A kinase surface like this one poses a mixed chemical problem. Two stretches of target strand offer backbone groups that a binder strand can pair with, and the side chains around them are largely greasy. Close by sits a patch of lysines and arginines, broken up by a glutamate, while elsewhere acidic side chains and a histidine border the nonpolar surface. A binder must therefore bury oil against oil, satisfy the backbone, and set the right charge beside each charged neighbor, all at once.

The target is a kinase from Rhabditomorpha, a group of nematodes, and the sequence shown may be only one of its domains. The binder is a 65-residue miniprotein. Every structure and every change in binding described here was computed; none was measured at the bench.

Target sequence: MGQVTYDPLASAAKIEKESIKYPPQATMGMRILGYRIHRGNQNVEVRDKDWGKSFDETTVQNGLREFFSARDADLKQVLEEALDKLSIIKKYFESQKSFQFFASSLLFVYEADKTLPINLRIVMIDFSHAFTSNGKRDEGYLFGIQNLEIFLNSLLSEL

Starting binder sequence: MLFVAFFVDDDVLEVEFVDDDDDVTVTVVRELVEVDGDRRRFSYTLRIRYPDGSVKEMLLFGYYV

Modelled complex:
């Protein structure tokens, strides 16, 4: 998450590497890193980082739709739970001025079995590059959250 | 962003987030913690293993079926 994935201590080589790794990062404030969907009977659907990097601003909704569609006809309900949980994180980033989170991730977890409750959760992970802020919001991260919200609402509008 | 979905037949899920410089291993463990007649209660624990070998665990949620 965020428009910048390198921290204030990054070398010139690290800055260059991160800047070319995924150019849409700067314009979306987000990147799909992949997913695992466990279908039962040892069937696991996996998407890796290379699949996640294949998306841009016009196609990223397709990757999001693929992940959130694990429960077939429940896509609407899964997206509604995702947006509800995302709104809580968005409110935190709208007011917090204590940290800048570089290269940190949002982990989405929900139940793929249609016979069980969805139980969607969003967890903030990977804080190894979190830095104390000088009283400023993490605008790059918040921008990514805002875009993710737009993409999820766009998926809902198709239903 | 990393996405994970569960299915009933898997009690342990391991997702490895591999970055060039900072690899973390994310595991979500589902456990059957209670049976009460026809109801089952599951508990979900998140485990994060960092490159330095440190581990953070947290309870995510529990639910009945």
């Amino acid at each position: 998450m965020g428009q910048v994935t390198y921290d204030p201590l990054a070398s010139a080589a690290k800055i260059e590497k991160e800047s070319i790794k995924y150019p849409p990062q700067a314009t979306m404030g987000m990147r799909i890193l992949g997913y695992r969907i466990h279908r039962g009977n040892q069937n696991v659907e996996v998407r890796d980082k290379d699949w996640g990097k294949s998306f841009d601003e016009t196609t990223v909704q397709n990757g999001l739709r693929e992940f959130f569609s694990a429960r077939d006809a429940d896509l609407k309900q899964v997206l509604e739970e995702a947006l509800d949980k995302l709104s809580i994180i968005k409110k935190y980033f709208e007011s917090q001025k204590s940290f800048q989170f570089f290269a940190s991730s949002l982990l989405f977890v929900y139940e793929a079995d249609k016979t069980l409750p969805i139980n969607l959760r969003i967890v903030m992970i990977d804080f190894s590059h979190a830095f104390t802020s000088n009283g400023k919001r993490d605008e790059g991260y918040l921008f990514g959250i805002q875009n993710l919200e737009i993409f999820l609402n766009s998926l809902l509008s198709e239903l | 962003m990393l996405f994970v979905a569960f299915f009933v037949d898997d009690d342990v899920l391991e997702v490895e987030f591999v970055d060039d410089d900072d690899d973390v291993t994310v595991t979500v463990v589902r456990e059957l913690v209670e049976v009460d007649g026809d109801r089952r209660r599951f508990s979900y624990t998140l485990r994060i293993r960092y490159p330095d070998g440190s581990v953070k665990e947290m309870l995510l949620f529990g639910y009945y079926v």

In the starting pose, the binder's first strand (Met1 to Phe6) paired with target residues around Leu33 to His38 and Leu106 to Ala112. An acidic loop, Asp19 to Asp21, faced target Lys14, Lys17 and Lys21. Later strands added contacts near target Glu111 and Ile125. Each round below began from the parent, the best design so far.

As a result of L2P and A5E, predicted affinity decreased, and the parent stayed. Both positions lie on the first strand. In the parent, Leu2 shared backbone hydrogen bonds with target Leu106 and Phe108 and packed on Leu107; Ala5 bonded to the backbone of Arg36 and touched Ile37 and Tyr110. The variant's placement was too uncertain to read new contacts. One likely factor is that proline lacks the backbone hydrogen that strand pairing uses.

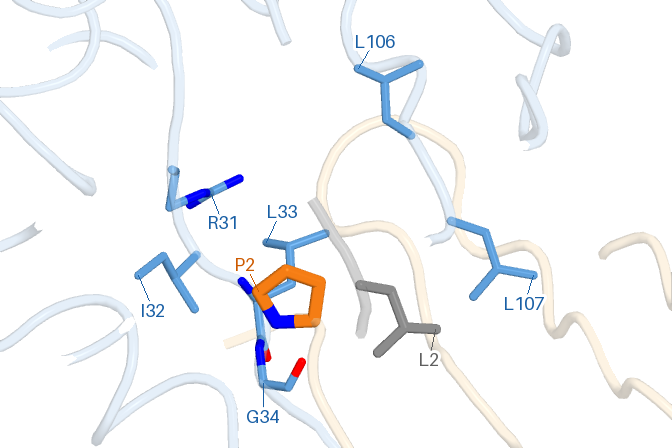
L2P, with the old side chain in gray, the new one in orange and target Arg31, Ile32, Leu33, Gly34, Leu106 and Leu107 in blue, laid onto the earlier design's pose. Throughout, dashed lines are the polar contacts of just the one model drawn; a bond that most other predictions lack is treated as absent in the text.

The set M1V, V15D and Y63L was predicted to underperform the parent, which was kept. Met1 had packed on target Met1, Met30 and Leu148, Val15 on Arg36, and Tyr63 had hydrogen-bonded to Glu111 beside Leu116. No reliable pose emerged for the variant. Leucine has no hydroxyl with which to replace the bond to Glu111, which may have contributed, but the three swaps cannot be separated.

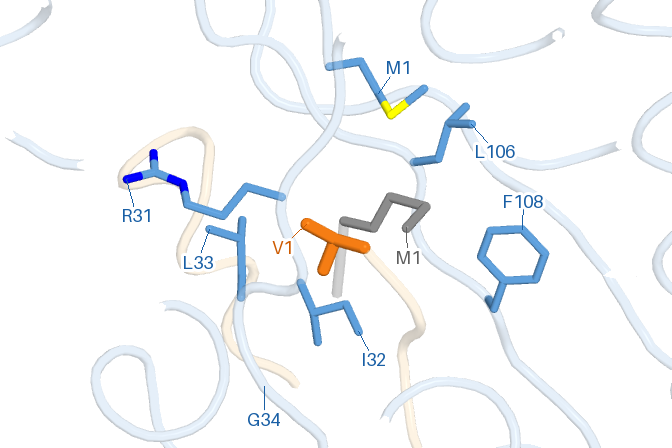
M1V laid onto the earlier design's pose, with target Met1, Arg31, Ile32, Leu33, Gly34, Leu106 and Phe108.

For binding to the target, V26A was predicted to be harmful, so the parent was unchanged. Val26, on the third strand, made only glancing contact with target Leu107 and Ile125. The model gave no trustworthy view of Ala26, but this swap stood alone, so the loss belongs to it. Probably the smaller side chain covered even less of that nonpolar surface.

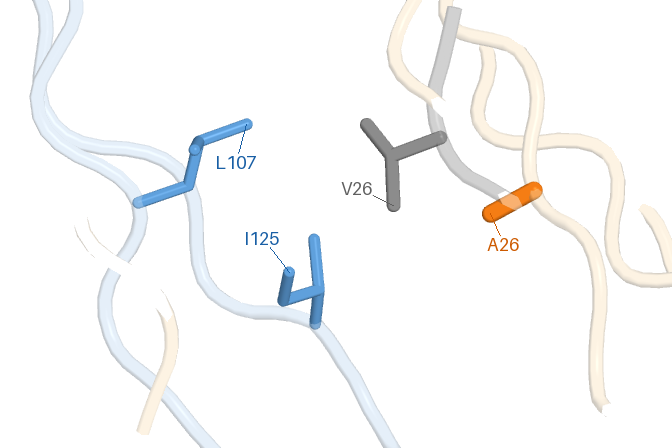
V26A beside target Leu107 and Ile125.

As a result of L2D, E14K and V26A, predicted affinity decreased, and the parent stayed. V26A had already been unfavorable alone. Leu2 was the strand residue packed on target Leu107, and Glu14 used its backbone to hydrogen-bond with Arg36. The new contacts could not be resolved. Asp2 would have put a charge where a greasy side chain had been, a plausible further cost that this combination does not isolate.

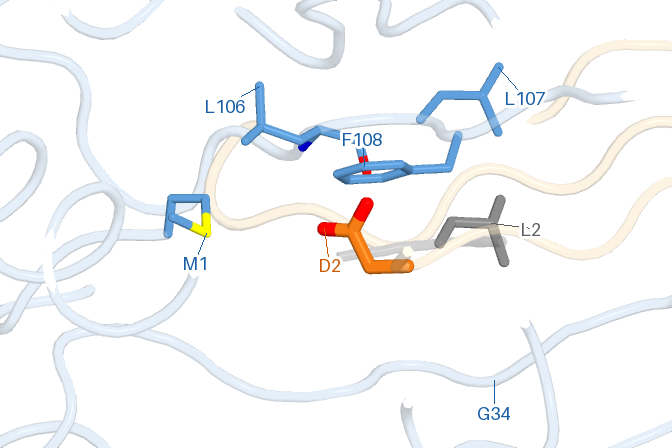
L2D laid onto the earlier design's pose, with target Met1, Gly34, Leu106, Leu107 and Phe108.

The pair F3L and V26Y was predicted to outperform the parent and became the new parent. On the first strand, Phe3 had packed on target Ile32, Leu64, Phe67, Phe68 and Phe108. Leu3 touched fewer of these, keeping Phe67 and Phe108 and adding Tyr35, and its backbone now bonded with Arg36 as well as Gly34. Tyr26 packed on Leu33, Ile125 and Asp126 and hydrogen-bonded to Asp126. A larger aromatic with a hydroxyl probably suited this partly greasy, partly acidic spot, though the two swaps came together.

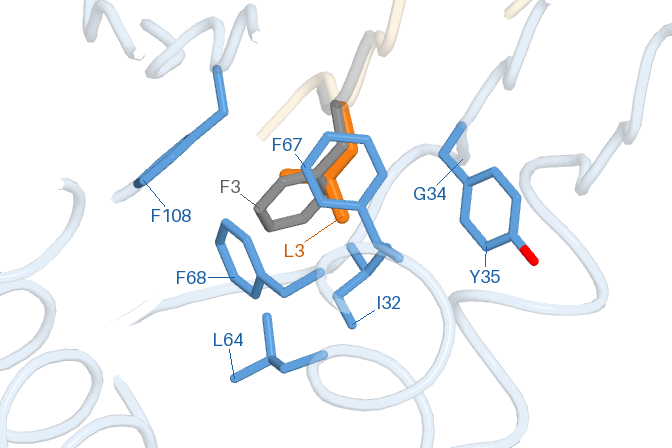
F3L with target Ile32, Gly34, Tyr35, Leu64, Phe67, Phe68 and Phe108.

For binding to the target, E16Q, D20N and Y26F together were predicted to be very harmful, and the parent was kept. Tyr26 had hydrogen-bonded to target Asp126, Asp20 had formed a salt bridge with Lys49, and Glu16 had bonded to Arg36 through its backbone. The variant's pose was unclear. Phenylalanine lacks tyrosine's hydroxyl and asparagine lacks aspartate's charge, so two polar links were probably weakened, in unknown proportion.

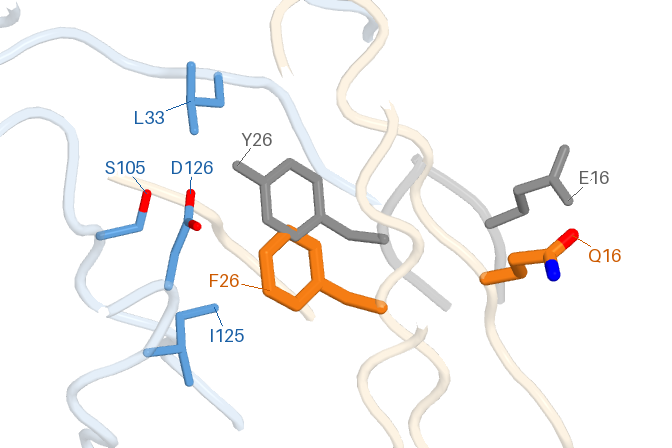
Y26F and E16Q with target Leu33, Ser105, Ile125 and Asp126.

As a result of V24R, predicted affinity increased, and the variant became the parent. Val24, in the loop before the third strand, had no steady contact with the target. Arg24 formed a salt bridge with target Asp126 and a hydrogen bond to His129. As the only swap, it earns the credit; the likely reason is a positive charge meeting a negative one where nothing had been engaged.

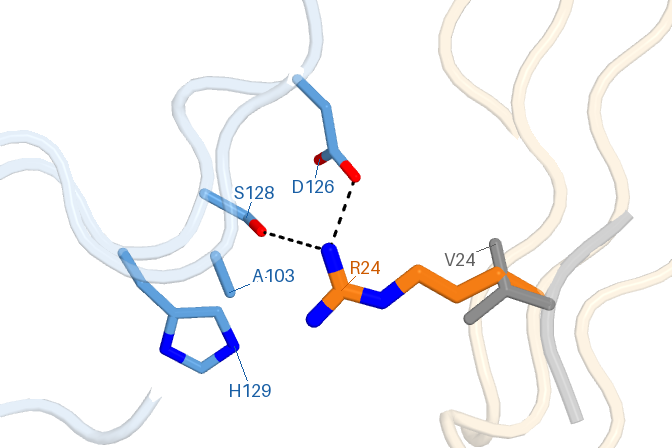
V24R with target Ala103, Asp126, Ser128 and His129.

The set F7K, V8A and R30A was predicted to fall far short of the parent, which stayed. In the loop after the first strand, Phe7 had packed on target His38, Arg39, Gly40 and Asp113; Lys7 kept its backbone pairing with His38 but packed only on Arg39 and Asp113. Ala8 gave up Val8's packing on Leu116 for a backbone hydrogen bond to Glu111. Arg30, on the third strand, had paired its charge with Glu111, and Ala30 touched nothing. Losing that charge pair may have hurt, but the swaps were not tested apart.

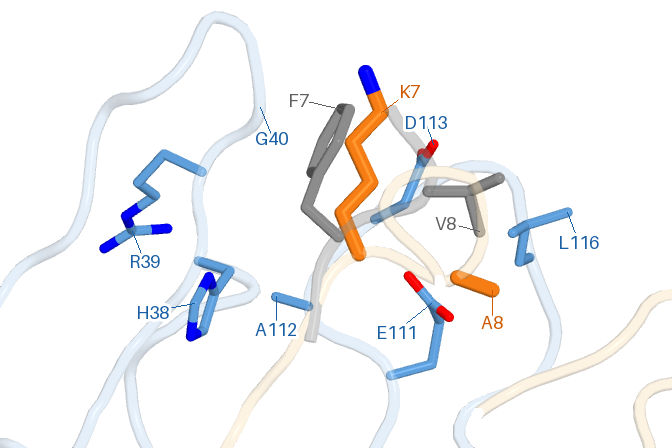
F7K and V8A with target His38, Arg39, Gly40, Glu111, Ala112, Asp113 and Leu116.

For binding to the target, V8A, D10E and L13Y together were predicted to be beneficial, and the variant became the parent. Val8's packing on target Leu116 shrank to a graze by Ala8. Glu10 brushed Gln42, where Asp10 had made no steady contact. On the second strand, Tyr13 packed on His38 just as Leu13 had. An aromatic may simply suit His38 better, but these modest contact changes do not really explain the gain.

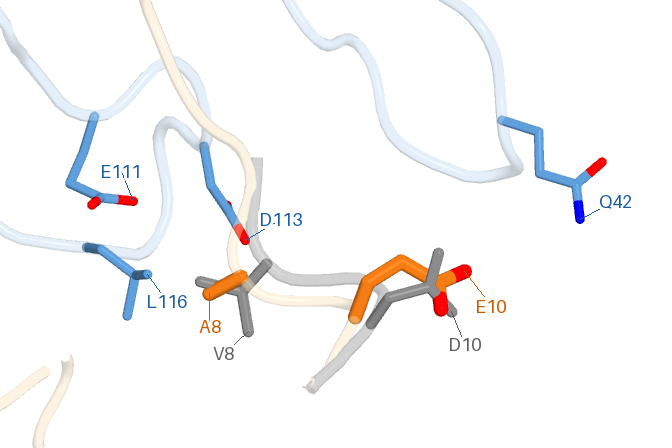
V8A and D10E with target Gln42, Glu111, Asp113 and Leu116.

As a result of L2Y, D22G and M58Q, predicted affinity decreased sharply, and the parent was kept. Tyr2 retained the backbone bonds to target Leu106 and Phe108 and the packing on Leu33 and Ile125, but exchanged Leu107 for Ser105. Gly22 lost salt bridges with Lys21 and Arg31, which Asp20 picked up. Gln58 only grazed Val123 and Met124, and Met1 lost its packing on target Met1 and Met30. The bulkier, more polar Tyr2 may have fitted the greasy site poorly, though it did not act alone.

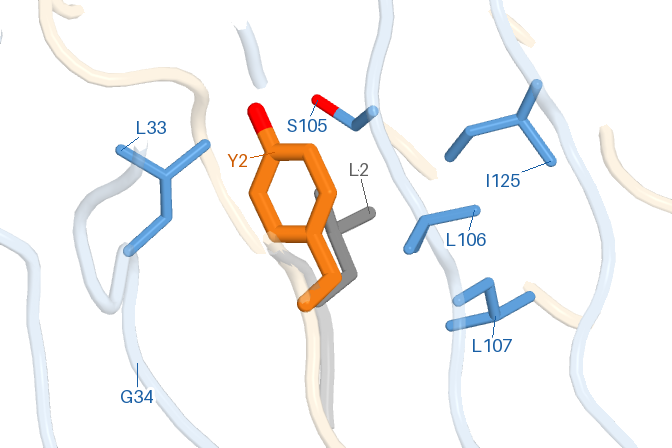
L2Y with target Leu33, Gly34, Ser105, Leu106, Leu107 and Ile125.

The pair L2Y and I48T was predicted to underperform the parent by a wide margin, so the parent stayed. Tyr2 again kept its backbone pairing and swapped target Leu107 for Ser105. On the fourth strand, Ile48 had packed on Asp126, while Thr48 made no steady contact. Met1 also lost its backbone bond to Ser105. The smaller threonine probably covered less surface, but its share cannot be split from Tyr2's.

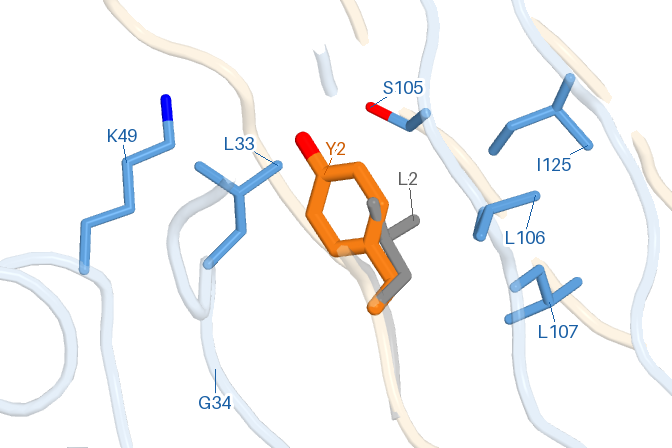
L2Y with target Leu33, Gly34, Lys49, Ser105, Leu106, Leu107 and Ile125.

For binding to the target, L2I and V28E together were predicted to be very harmful, and the parent was retained. Leu2 and Val28, on the first and third strands, had both packed on target Leu107. No dependable pose was available to show what replaced those contacts. Glu28 would have brought a negative charge to a nonpolar neighbor, a likely penalty; whether the mild change to Ile2 mattered is unknown.

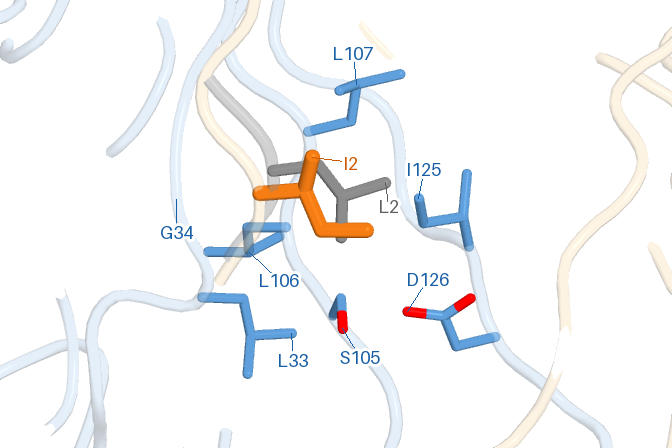
L2I with target Leu33, Gly34, Ser105, Leu106, Leu107, Ile125 and Asp126.

As a result of L2Y, V28P and Y50N, predicted affinity decreased greatly, and the parent was unchanged. Leu2 and Val28 had covered target Leu107, while Tyr50, on the fourth strand, had hydrogen-bonded to Asp126 and packed on Ser128. The replacement contacts were too uncertain to describe. Proline is a poor fit within a strand, which may have disturbed the binder itself, but any of the three could have contributed.

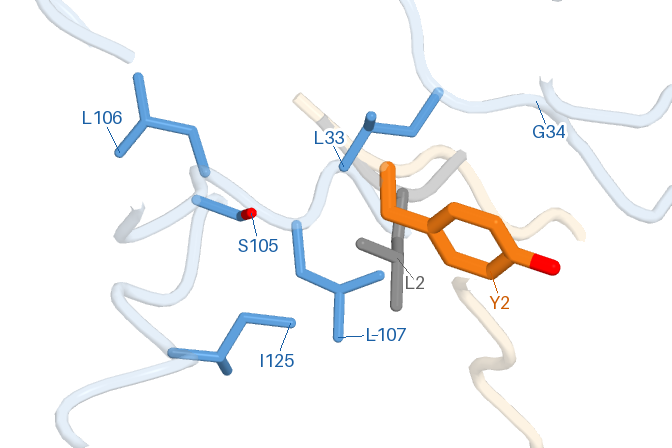
L2Y with target Leu33, Gly34, Ser105, Leu106, Leu107 and Ile125.

The set F7H, D22G and Y44I was predicted to outperform the parent and became the new parent. His7 kept Phe7's packing on target His38, Arg39, Gly40 and Asp113, losing only Ala112. Gly22 gave up salt bridges with Lys21 and Arg31 but also removed a negative charge from near Glu18. Ile44 merely grazed Val109, where Tyr44 had packed, while the unchanged Leu60 gained Val123 and Ile125. Relief of the repulsion at Glu18 is one possible reason; the three swaps share the credit.

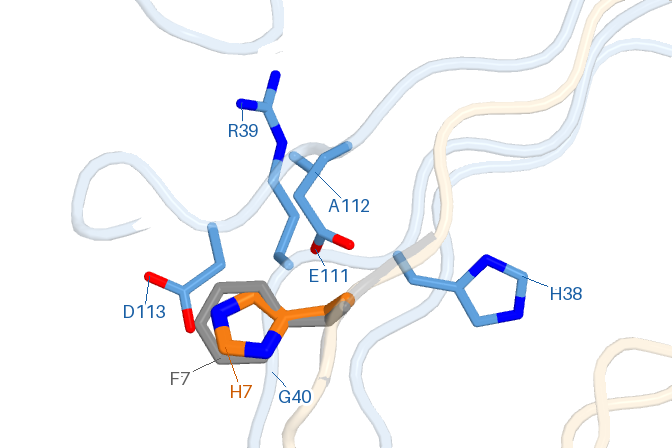
F7H with target His38, Arg39, Gly40, Glu111, Ala112 and Asp113.

For binding to the target, A8P and Y64R together were predicted to be inconsequential, and the parent was not replaced. Ala8 had bonded to target Glu111 through its backbone; Pro8 lost that bond but packed on Asp113 and Leu116. Tyr64, on the fifth strand, had scarcely met Asn119, and Arg64 had no steady contact. The new packing may have offset the lost hydrogen bond.

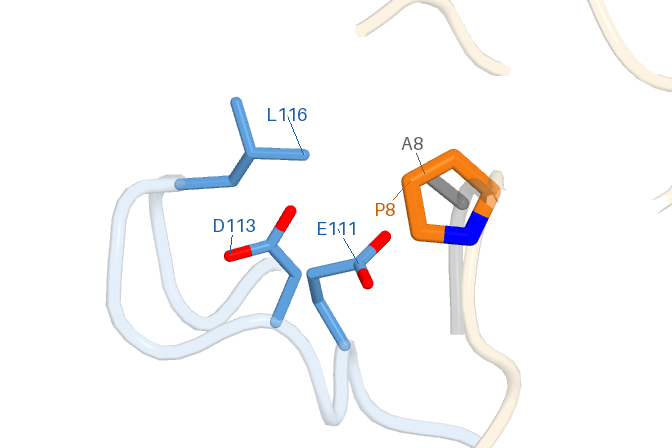
A8P with target Glu111, Asp113 and Leu116.

As a result of L60I and V65R, predicted affinity decreased, and the parent stayed. Both swaps lie on the fifth strand. Leu60 had packed on target Val123 and Ile125, and Ile60 kept only Val123. Arg65 still packed on Leu116, as Val65 had. Ala5 lost a backbone bond to His38. A charged side chain beside greasy Leu116 may have been costly, but Ile60's lost contact is an equally open explanation.

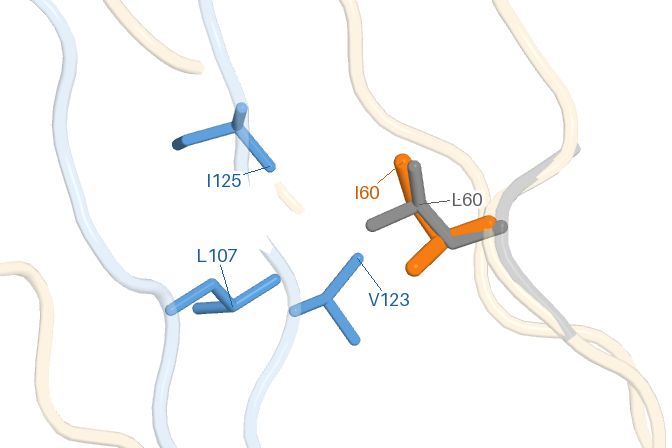
L60I with target Leu107, Val123 and Ile125.

The pair F6W and Y50I was predicted to fall far below the parent, which was kept. Phe6 had packed on target His38 and Val109 while its backbone paired with Tyr110 and Ala112; Tyr50 had hydrogen-bonded to Asp126. The variant's pose could not be trusted. Isoleucine cannot replace the tyrosine's hydrogen bond, and tryptophan is larger than phenylalanine, so either swap could have done damage.

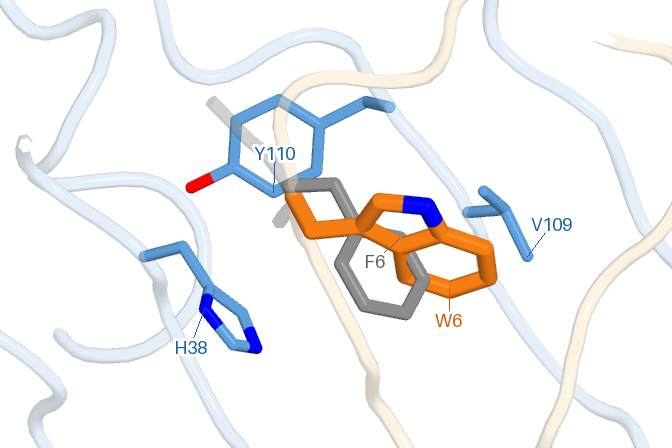
F6W with target His38, Val109 and Tyr110.

For binding to the target, V15W was predicted to be very harmful, and the parent remained. Val15, on the second strand, had packed on target Arg36. Trp15 kept that contact and added Val44 and Val46, yet Ala5 lost its backbone bond to His38 and binder Asp20 came near target Asp50, a like charge. This swap was alone, so the loss is its own. The extra bulk probably disturbed its surroundings more than the added packing repaid.

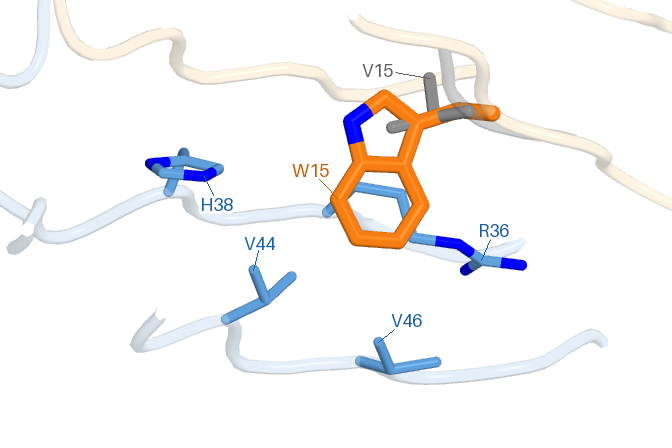
V15W with target Arg36, His38, Val44 and Val46.

As a result of L2E, D19N and D23G, predicted affinity decreased sharply, and the parent was kept. Leu2 had packed on target Leu33, Leu107 and Ile125. In the acidic loop, Asp19 had formed salt bridges with Lys21 and Arg31, and Asp23 with Lys17. No firm pose showed the new arrangement. The set put a charge in a greasy site and removed two charges facing basic residues, each a plausible cost.

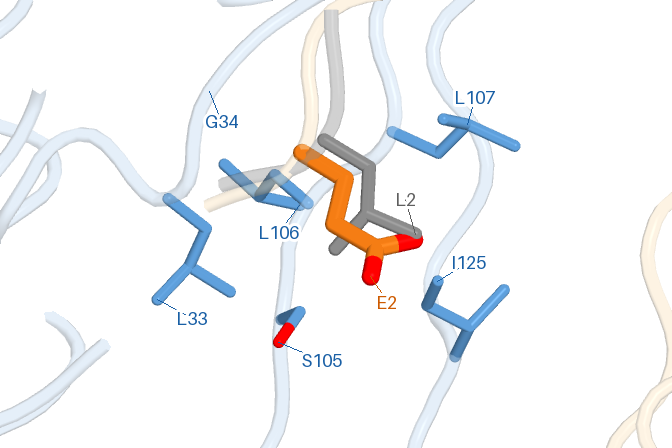
L2E with target Leu33, Gly34, Ser105, Leu106, Leu107 and Ile125.

The overall best was therefore the parent formed by F7H, D22G and Y44I, predicted to bind far better than the starting design.

Final binder sequence: MLLVAFHADEDVYEVEFVDDDGDRTYTVVRELVEVDGDRRRFSITLRIRYPDGSVKEMLLFGYYV

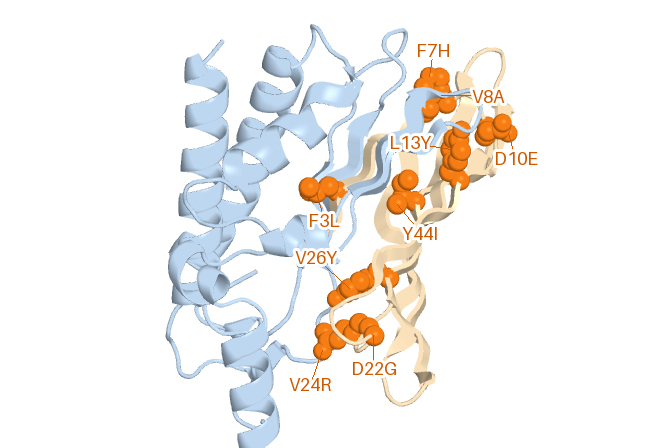
The whole final complex, with the target in pale blue, the binder in pale orange and the side chains that differ from the start as orange spheres.

What this target wants, according to the predictions, begins with the first strand. Its backbone pairs with target Leu33 to His38 and Leu106 to Ala112, and Leu2 packs on Leu33, Leu107 and Ile125. Proline, acids, tyrosine and isoleucine at position 2 all appeared in losing sets, so keeping leucine is favored, although no round tested that position alone. Val28 also covers Leu107; glutamate and proline there fared badly, again in company.

Around target Asp126, the predictions favor polar reach. Arg24 is the clearest lesson, because its gain was isolated. Tyr26 combines packing with a hydrogen bond; alanine there lost on its own, and phenylalanine lost alongside other swaps. Tyr50 also bonds to Asp126 and is best kept, with the same caution about combined swaps.

Facing target Lys17, Lys21, Arg31 and Lys53, the loop wants aspartates at positions 19, 20 and 23. More charge is not automatically better, since Asp22 was given up in a winning set near Glu18. Near His38, His7 and Tyr13 are favored, but neither was tested alone. Val15 should stay modest in size, as tryptophan was clearly unfavorable despite touching more of the target. Position 8 looks tolerant: alanine and proline came out about even, though proline was tested with a second swap.

What to avoid is proline within the pairing strands, charge against the leucines, and bulk added merely to collect contacts.